The target was an ankyrin repeat domain-containing protein, with this sequence: MTDSDLTGLRERAANGDSDAIDELVELAGERGDLAELRRLSDGGSATATDQLIELAGELGDMAELRRLSDDGNATATDQLIELATEKGDLGELRRLADGGNVTAAEQLAELAE

Here is the starting antibody Fv, numbered sequentially along each chain: VH: QVQLQESGPGLVKPSETLSLTCTVSGFSVSKNVLHWVRQAPGKGLEWLGVIGRNGKTFYNTPFTSRLTISVDTSKNQFSLKLSSVTAADTAVYYCARADLWALDHWGQGTLVTVSS VL: EIVLTQSPDFQSVTPKEKVTITCRASQSVESYLHWYQQKPDQSPKLLIKHATTLESGIPSRFSGSGSGTDFTLTINSLEAEDAATYYCQQNVLMAFTFGQGTKLEIK

Modelled complex:
């Protein structure tokens, strides 16, 4: 893939070409390119959002999961709780519990014992 | 206390497979993001690849056909295999842990020489 | 591939001087840039993460700045123990890349 090939693909995606968007999502997922997946997710690609959550969970990117959780994504919230529990991040669990998340409150109580 | 330690043969013959193990303590290999990085004598750092928390791997492009990174959770170790080695693969090999994409803990490194 | 180019490759420095090392990325890496110090015969040591955040235990004379493509590591009052090679590293792509290194020696 040359820089000009990628530039052309991005121009098509910016103009709403769904084939170009899907191709960029596939490339980004293969390369582990979180920044590109984030851009495509922000542009409205549900497939990019799903890939972004999966990759962020795989690579432990709590900041990315938090951003998506703050935007209301339930899958990202579930992943964030799982990561925070595994790492013993009481601060993250407390933040989510203070926001009303029952699962985070339960995990917080178990870890704090 | 987080520690990583590389181990393996210091000498590997050309065309054979270089195999290294990183033994970790203070954390679990299955809950962390783990990298291999190498440094040829007198040269800079070269990233080889990563294994994620659920076993997904990403390899640097020149190595995709020769490199395998894997974990052994029962021994709390992860490993590197690099096939078809040449003298260009002579380097110090480091294992490292990532925290939010920064490599915050490194092993002390092990020199592997590829020579007849 | 994102290429990171450091300047200078090599610098002789005097203790107590302010030292500036730059890292330029071939495309934006946002703030996903980290700095490492490597002393002779030692493994690299993380200094700065996410362009500006000082790693725990690193002296405050070290600081980082920049975003996008242009980044700077600053040592405000160099000490003799700071003689080392310094590397920048990006992770906006999973294919992590390192700069070529900047070697500091004491005059």
């Amino acid at each position: 893939m040359t820089d000009s090939d990628l530039t052309g693909l991005r121009e098509r995606a910016a103009n709403g070409d769904s084939d170009a968007i899907d191709e960029l999502v596939e490339l980004a997922g293969e390369r582990g390119d979180l920044a590109e997946l984030r851009r495509l997710s922000d542009g409205g690609s549900a497939t990019a959002t799903d890939q972004l959550i999966e990759l962020a969970g795989e690579l432990g990117d709590m900041a990315e999961l938090r951003r998506l959780s703050d935007d209301g994504n339930a899958t990202a919230t579930d992943q964030l709780i799982e990561l925070a529990t595994e790492k013993g991040d009481l601060g993250e669990l407390r933040r989510l519990a203070d926001g009303g998340n029952v699962t985070a409150a339960e995990q917080l109580a178990e870890l704090a014992e | 206390q987080v520690q990583l330690q590389e181990s393996g043969p210091g000498l590997v013959k050309p065309s054979e497979t270089l195999s290294l193990t990183c033994t970790v303590s203070g954390f679990s290999v299955s809950k962390n993001v783990l990298h291999w990085v190498r440094q040829a004598p007198g040269k800079g750092l070269e990233w080889l690849g990563v294994i994620g928390r659920n076993g997904k791997t990403f390899y640097n492009t020149p190595f995709t056909s020769r490199l395998t990174i894997s974990v052994d959770t029962s021994k709390n170790q992860f490993s590197l295999k690099l096939s078809s080695v040449t003298a260009a693969d002579t380097a110090v090999y480091y294992c490292a842990r990532a925290d939010l994409w920064a490599l915050d803990h490194w092993g002390q490194g092990t020199l592997v020489t590829v020579s007849s | 591939e994102i290429v990171l180019t450091q300047s200078p490759d090599f610098q002789s420095v005097t203790p107590k001087e302010k030292v500036t090392i730059t890292c330029r990325a071939s495309q934006s890496v946002e703030s996903y840039l980290h700095w490492y110090q490597q002393k002779p015969d030692q493994s690299p040591k993380l200094l700065i993460k996410h362009a500006t955040t000082l790693e725990s235990g690193i002296p405050s004379r070290f600081s980082g700045s920049g975003s996008g493509t242009d980044f700077t590591l600053t040592i405000n009052s160099l000490e003799a123990e700071d003689a080392a090679t310094y590397y920048c590293q990006q992770n906006v792509l999973m294919a992590f890349t390192f700069g070529q290194g900047t070697k500091l020696e004491i005059k």

Nothing here was measured in an experiment; structures and binding effects alike were computed.

## Variant 1

Let's begin with heavy R53N/F58K and light V92K. Heavy R53 formed a salt bridge with target E86, lay against L83 and hydrogen-bonded to the backbones of G57 and E58. Heavy F58 rested on target R31, G32 and L55, while light V92 grazed target D33, L34 and A35.

This variant was predicted to bind more weakly, so the start remained the parent sequence. No reliable bound structure emerged. Losing the salt bridge and the aromatic packing probably hurt, though no single mutation could be blamed.

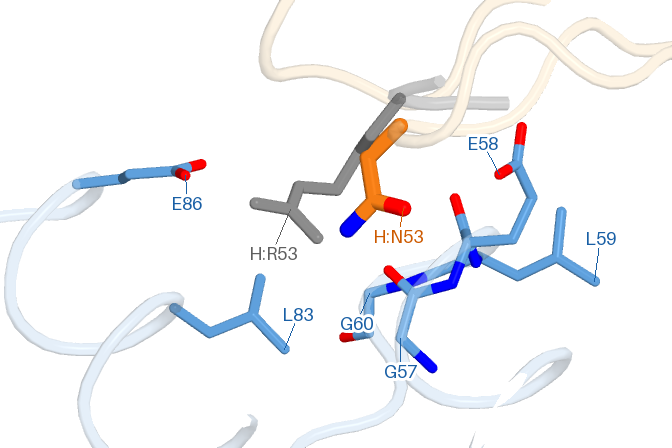
Heavy R53N overlaid on the parent pose, with the old side chain gray, the new one orange, and target residues including E58, L83 and E86 blue. Here and below, any dashes link polar atoms that lie close in one sampled model; only those that persist from model to model count as bonds in the text.

## Variant 2

Next came heavy V33N/L100I with light Y32G. Heavy V33 sat against target L59, heavy L100 brushed target G60 and M62, and light Y32 hydrogen-bonded to target R38.

The calculation disfavored the combination, and it was dropped. Its placement was uncertain, but a polar asparagine beside a leucine and the loss of the tyrosine side chain were both plausible costs.

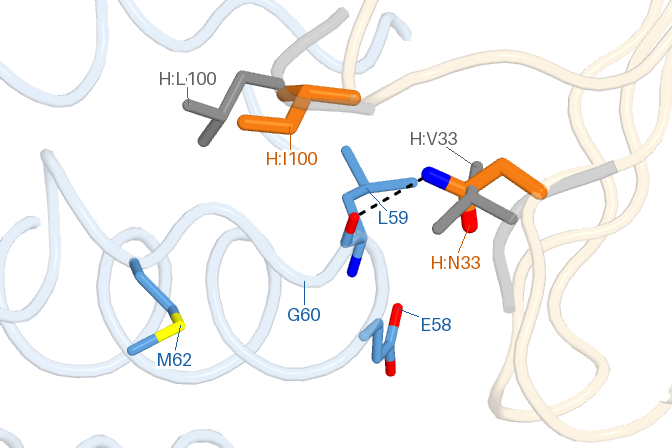
Heavy V33N/L100I beside target L59, G60 and M62.

## Variant 3

Now consider heavy W101L, in CDR-H3. The tryptophan contacted target L34, L59 and D61, and hydrogen-bonded to that aspartate.

The leucine version was predicted to bind more tightly and became the parent sequence. It still touched target L59 and D61, and contacts appeared elsewhere: heavy K31 with target E86, heavy L100 with target M62, and a hydrogen bond from light Y32 to target D61. A smaller side chain may have let the surrounding loops settle closer.

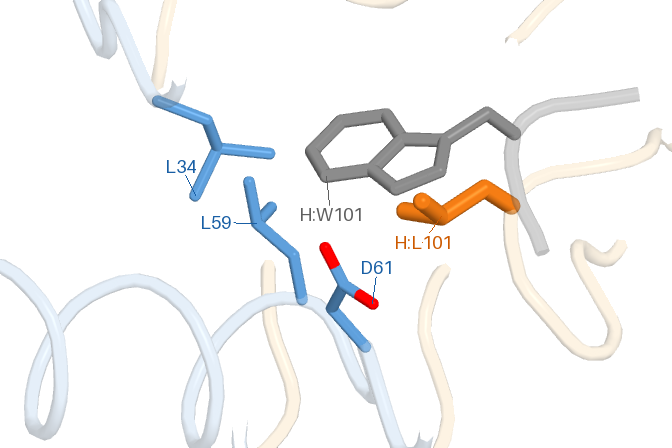
Heavy W101L with target L34, L59 and D61.

## Variant 4

Heavy F58L was then combined with light E30Y/Y32R. Heavy F58 covered the target patch around G32 and L55. In CDR-L1, light E30 made a salt bridge with target R38, and light Y32 hydrogen-bonded to target R38 and D61.

The predicted effect was strongly negative, and the parent stayed. There was no trustworthy pose to inspect, but removing an acid and adding an arginine near target R38 could have turned attraction into repulsion.

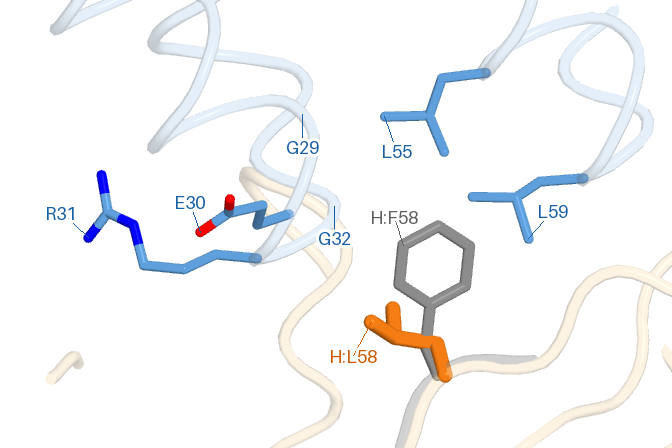
Heavy F58L superimposed on the parent pose, near target R31, G32, L55 and L59.

## Variant 5

Light N91M/V92H/M94H reworked CDR-L3. Light N91 and V92 only skimmed the target around L34, whereas light M94 lay against target G32 and L59 and shared a backbone hydrogen bond with G32.

This one was expected to be a weaker binder and was set aside. Light M91 reached target L59, but the histidines made only glancing contact. Despite some gains elsewhere, heavy L101 lost target L59, and light Y32 lost its hydrogen bond to target D61. The new contacts apparently did not repay those losses and the methionine's hold on target G32.

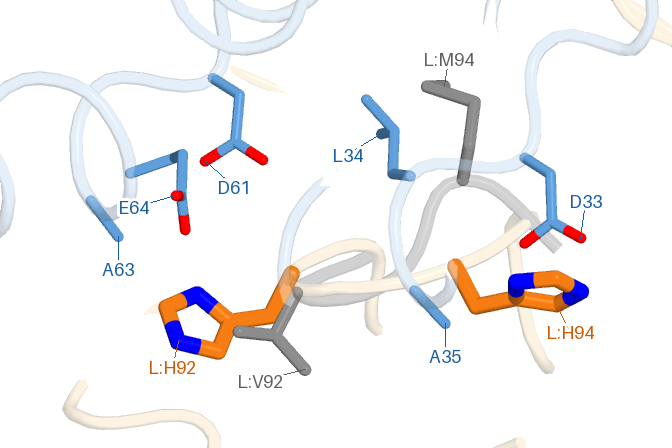
Light V92H/M94H near target D33, L34 and A63, with the parent overlaid on the variant's pose.

## Variant 6

What about heavy K31N/V33Y/G55H? Heavy K31 paired with target E82 and touched E86, heavy V33 met target L59, and the backbone of heavy G55 hydrogen-bonded to target E58.

Predicted binding was much weaker, and nothing was carried forward. The complex could not be modelled with confidence. Large rings replacing small residues may have crowded the interface, and the lysine's charge was gone too.

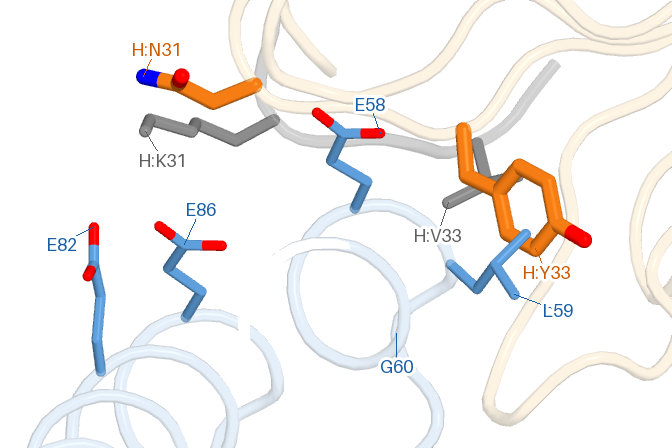
Heavy K31N/V33Y with target L59, E82 and E86.

## Variant 7

Heavy G55R/L101Y arrived with light V92W. Heavy G55 bonded through its backbone to target E58, heavy L101 leaned on target L59 and D61, and light V92 lightly touched target D33 through A35.

The calculation strongly disfavored this set, leaving the parent unchanged. No dependable pose was found. Every mutation added bulk, so crowding was a reasonable guess.

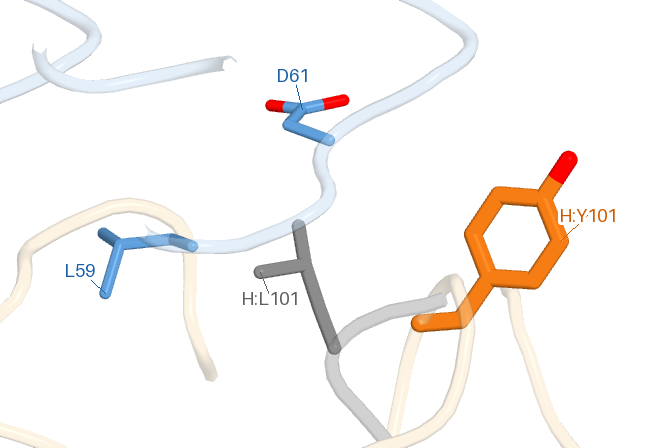
Heavy L101Y placed on the parent pose beside target L59 and D61.

## Variant 8

Heavy V33M changed only the CDR-H1 valine that rested against target L59.

It was expected to be a far weaker binder and was discarded. Its contacts could not be assigned reliably. Since methionine is also hydrophobic, its extra length was the likelier problem.

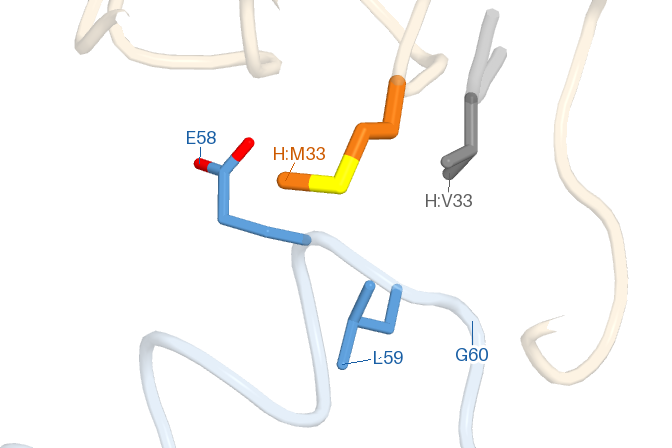
Heavy V33M next to target E58, L59 and G60.

## Variant 9

Back in CDR-H3, heavy L100G removed a side chain that contacted target M62 and K87.

The predicted effect was positive, and this became the parent sequence. The glycine just grazed target L59, G60 and K87. Light Y32 gained a hydrogen bond to target E64, while heavy K31 lost contact with target E86. Perhaps shedding a bulky hydrophobe let the loop sit more comfortably; the local contacts alone did not explain the gain.

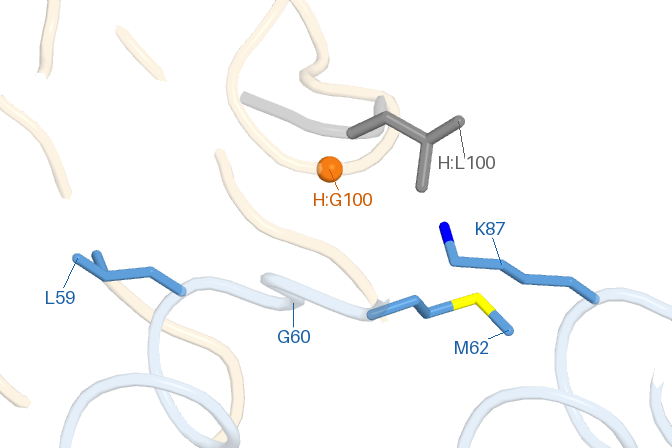
Heavy L100G among target L59, G60, M62 and K87.

## Variant 10

Heavy F58Y added a hydroxyl to the CDR-H2 ring lying on target R31, G32, L55 and L59.

Predicted binding was essentially unchanged, so the parent kept phenylalanine. Tyrosine retained those contacts except for L59, suggesting that the ring did the work and the hydroxyl added little.

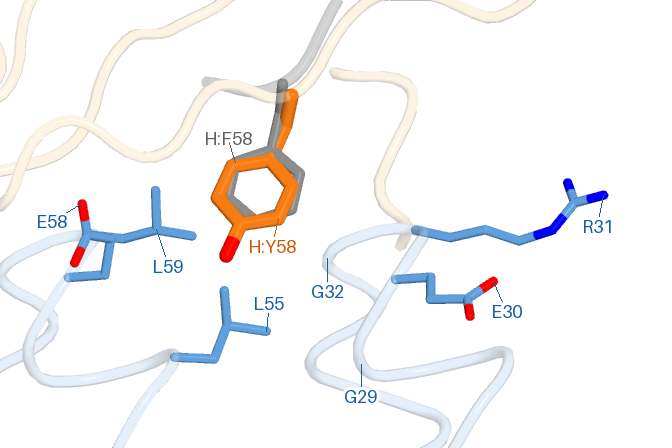
Heavy F58Y against target R31, G32, L55 and L59.

## Variant 11

In the same loop, heavy G52D replaced a glycine that scarcely touched target E58.

The variant was predicted to bind much more weakly and was not kept. It gave no convincing pose. Aspartate probably brought both bulk and negative charge too close to target E58, the glutamate that this loop held through hydrogen bonds.

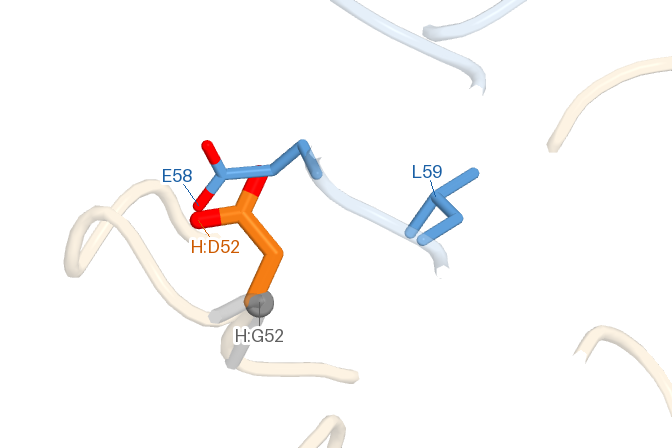
Heavy G52D overlaid on the parent pose beside target E58 and L59.

## Variant 12

Light V92F enlarged a CDR-L3 residue that by now rested on target A35.

The calculation was about neutral, and valine stayed. Phenylalanine touched target A35 and R38, and its backbone hydrogen-bonded to R38. But light E30 lost its salt bridge to that same arginine, so gain and loss may have cancelled.

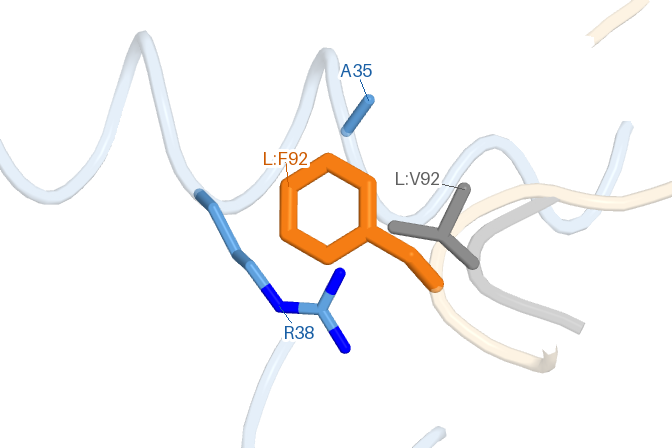
Light V92F with target A35 and R38.

## Variant 13

Heavy V33L added a single carbon to the side chain facing target L59 and moved its branch point outward.

The predicted effect was large and negative, so valine was retained. No pose could be trusted, but leucine and methionine together suggested a space too tight for anything longer than valine.

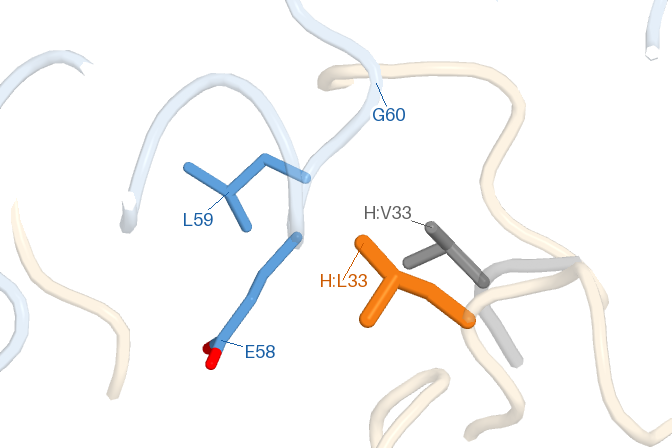
Heavy V33L facing target E58, L59 and G60.

## Variant 14

Heavy V33A went in the other direction, shortening the valine that met target L59.

Alanine was predicted to bind more weakly, though less severely so than leucine, and the parent stood. It still touched target L59, while heavy K31 regained target E86 and heavy R53 added a backbone hydrogen bond to target E58. Those contacts did not explain the decline; presumably alanine filled the space less completely.

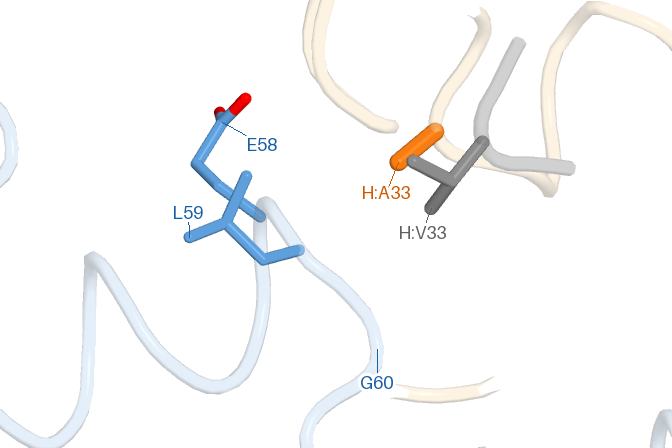
Heavy V33A alongside target E58, L59 and G60.

## Variant 15

Heavy G100D/L101K and light M94D all introduced charges. Heavy G100 had faint contact with target L59, G60 and K87, heavy L101 touched target L59 and D61, and light M94 lay across target R31, G32 and L59.

The calculation favored this variant, making it the parent sequence. Heavy K101 formed a salt bridge with target D61, and heavy D100 touched target M62 and hydrogen-bonded to its backbone. Light Y32 gained packing against target D61 but lost its bond to E64. Notice the like charges, too: heavy D100 near target D61, and light D94 near target D33. The gains seemingly outweighed these costs, although no mutation was tested alone.

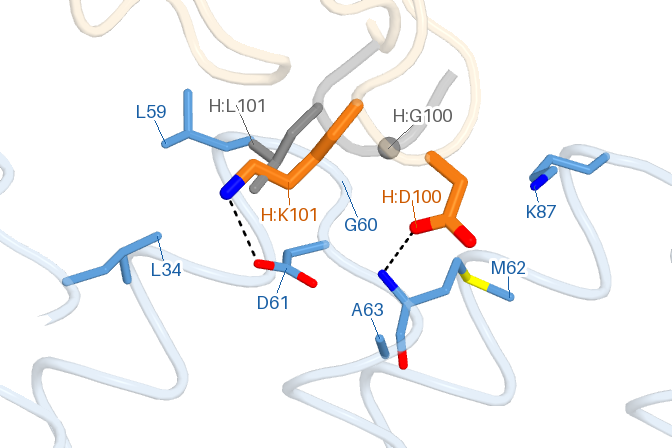
Heavy G100D/L101K with target L59, D61, M62 and K87.

## Variant 16

Heavy K56Y replaced a CDR-H2 lysine that hydrogen-bonded to the backbone of target G29. It also lay against target E58 and bonded to it through its own backbone.

Tyrosine was expected to make a much weaker binder, and lysine stayed. The bound arrangement was unresolved, but a rigid, neutral ring plausibly suited this acidic patch less than a flexible, positive side chain.

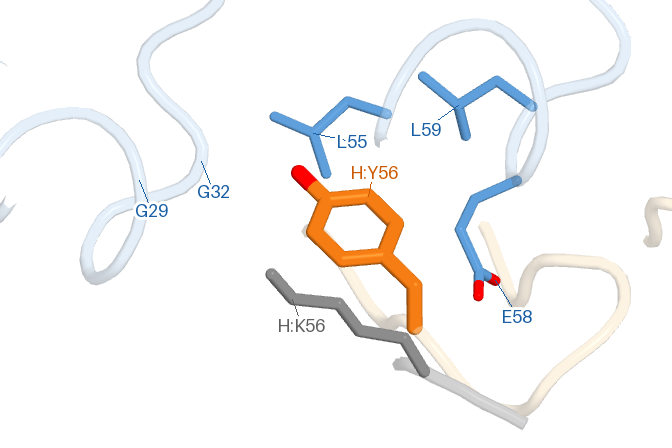
Heavy K56Y near target G29, G32 and E58.

## Variant 17

Heavy K101L and light N91T/D94M restored two earlier residues and added a threonine. Heavy K101 had its salt bridge with target D61, light N91 had no consistent contact, and light D94 sat near the like charge of target D33.

This combination was predicted to bind more tightly and was kept. Heavy L101 met target L59 and D61, light M94 recovered target R31, G32 and L59 with a backbone hydrogen bond to G32, and light T91 brushed target L34. Elsewhere, gains included a salt bridge from heavy K31 to target E82, while heavy F58 and light L93 each lost some packing. Restored hydrophobic contact and reduced repulsion probably helped, but the credit could not be divided.

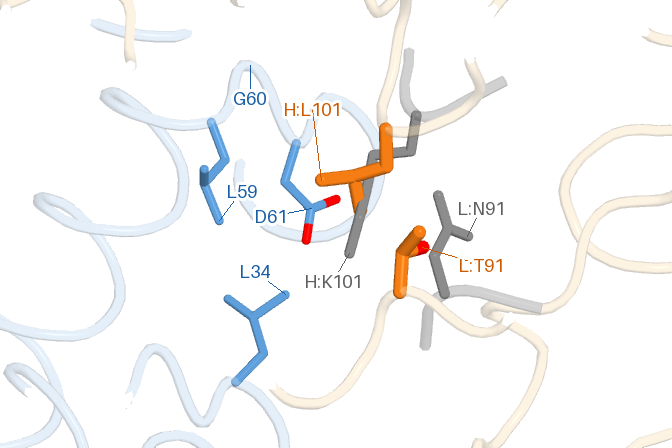
Heavy K101L and light N91T with target L34, L59 and D61.

## What the predictions favored

Variant 17 was the best overall and was predicted to bind far more tightly than the start. It carried heavy L100D/W101L and light N91T: VH: QVQLQESGPGLVKPSETLSLTCTVSGFSVSKNVLHWVRQAPGKGLEWLGVIGRNGKTFYNTPFTSRLTISVDTSKNQFSLKLSSVTAADTAVYYCARADDLALDHWGQGTLVTVSS VL: EIVLTQSPDFQSVTPKEKVTITCRASQSVESYLHWYQQKPDQSPKLLIKHATTLESGIPSRFSGSGSGTDFTLTINSLEAEDAATYYCQQTVLMAFTFGQGTKLEIK

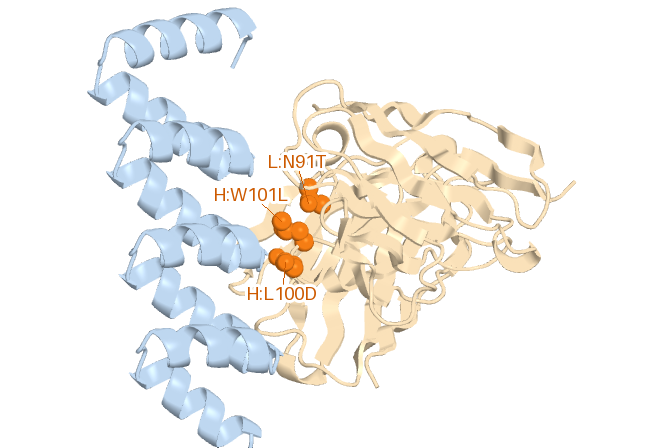
The whole final complex, with the target pale blue, the binder pale orange and side chains differing from the start as orange spheres.

So what did this target want? The predictions favored a CDR-H2 that held target E58 through backbone hydrogen bonds from heavy R53 through K56, with positive side chains at heavy 31 and 53 facing target E82 and E86. Acids at heavy 99 and light 30 paired with target K87 and R38, respectively, and light Y32 hydrogen-bonded to target R38, D61 and E64.

Around target L59 and G32, they favored closely fitted hydrophobes: valine at heavy 33, leucine over tryptophan at heavy 101, and phenylalanine or tyrosine at heavy 58. The best design also used methionine at light 94. At heavy 100, glycine was preferred to leucine, and aspartate reached the backbone of target M62, though it was only tried in combination. Light 92 accepted valine or phenylalanine.

The clearest things to avoid, according to the calculations, were lengthening or shortening heavy V33, placing an acid at heavy 52 beside target E58, and trading heavy K56 for tyrosine.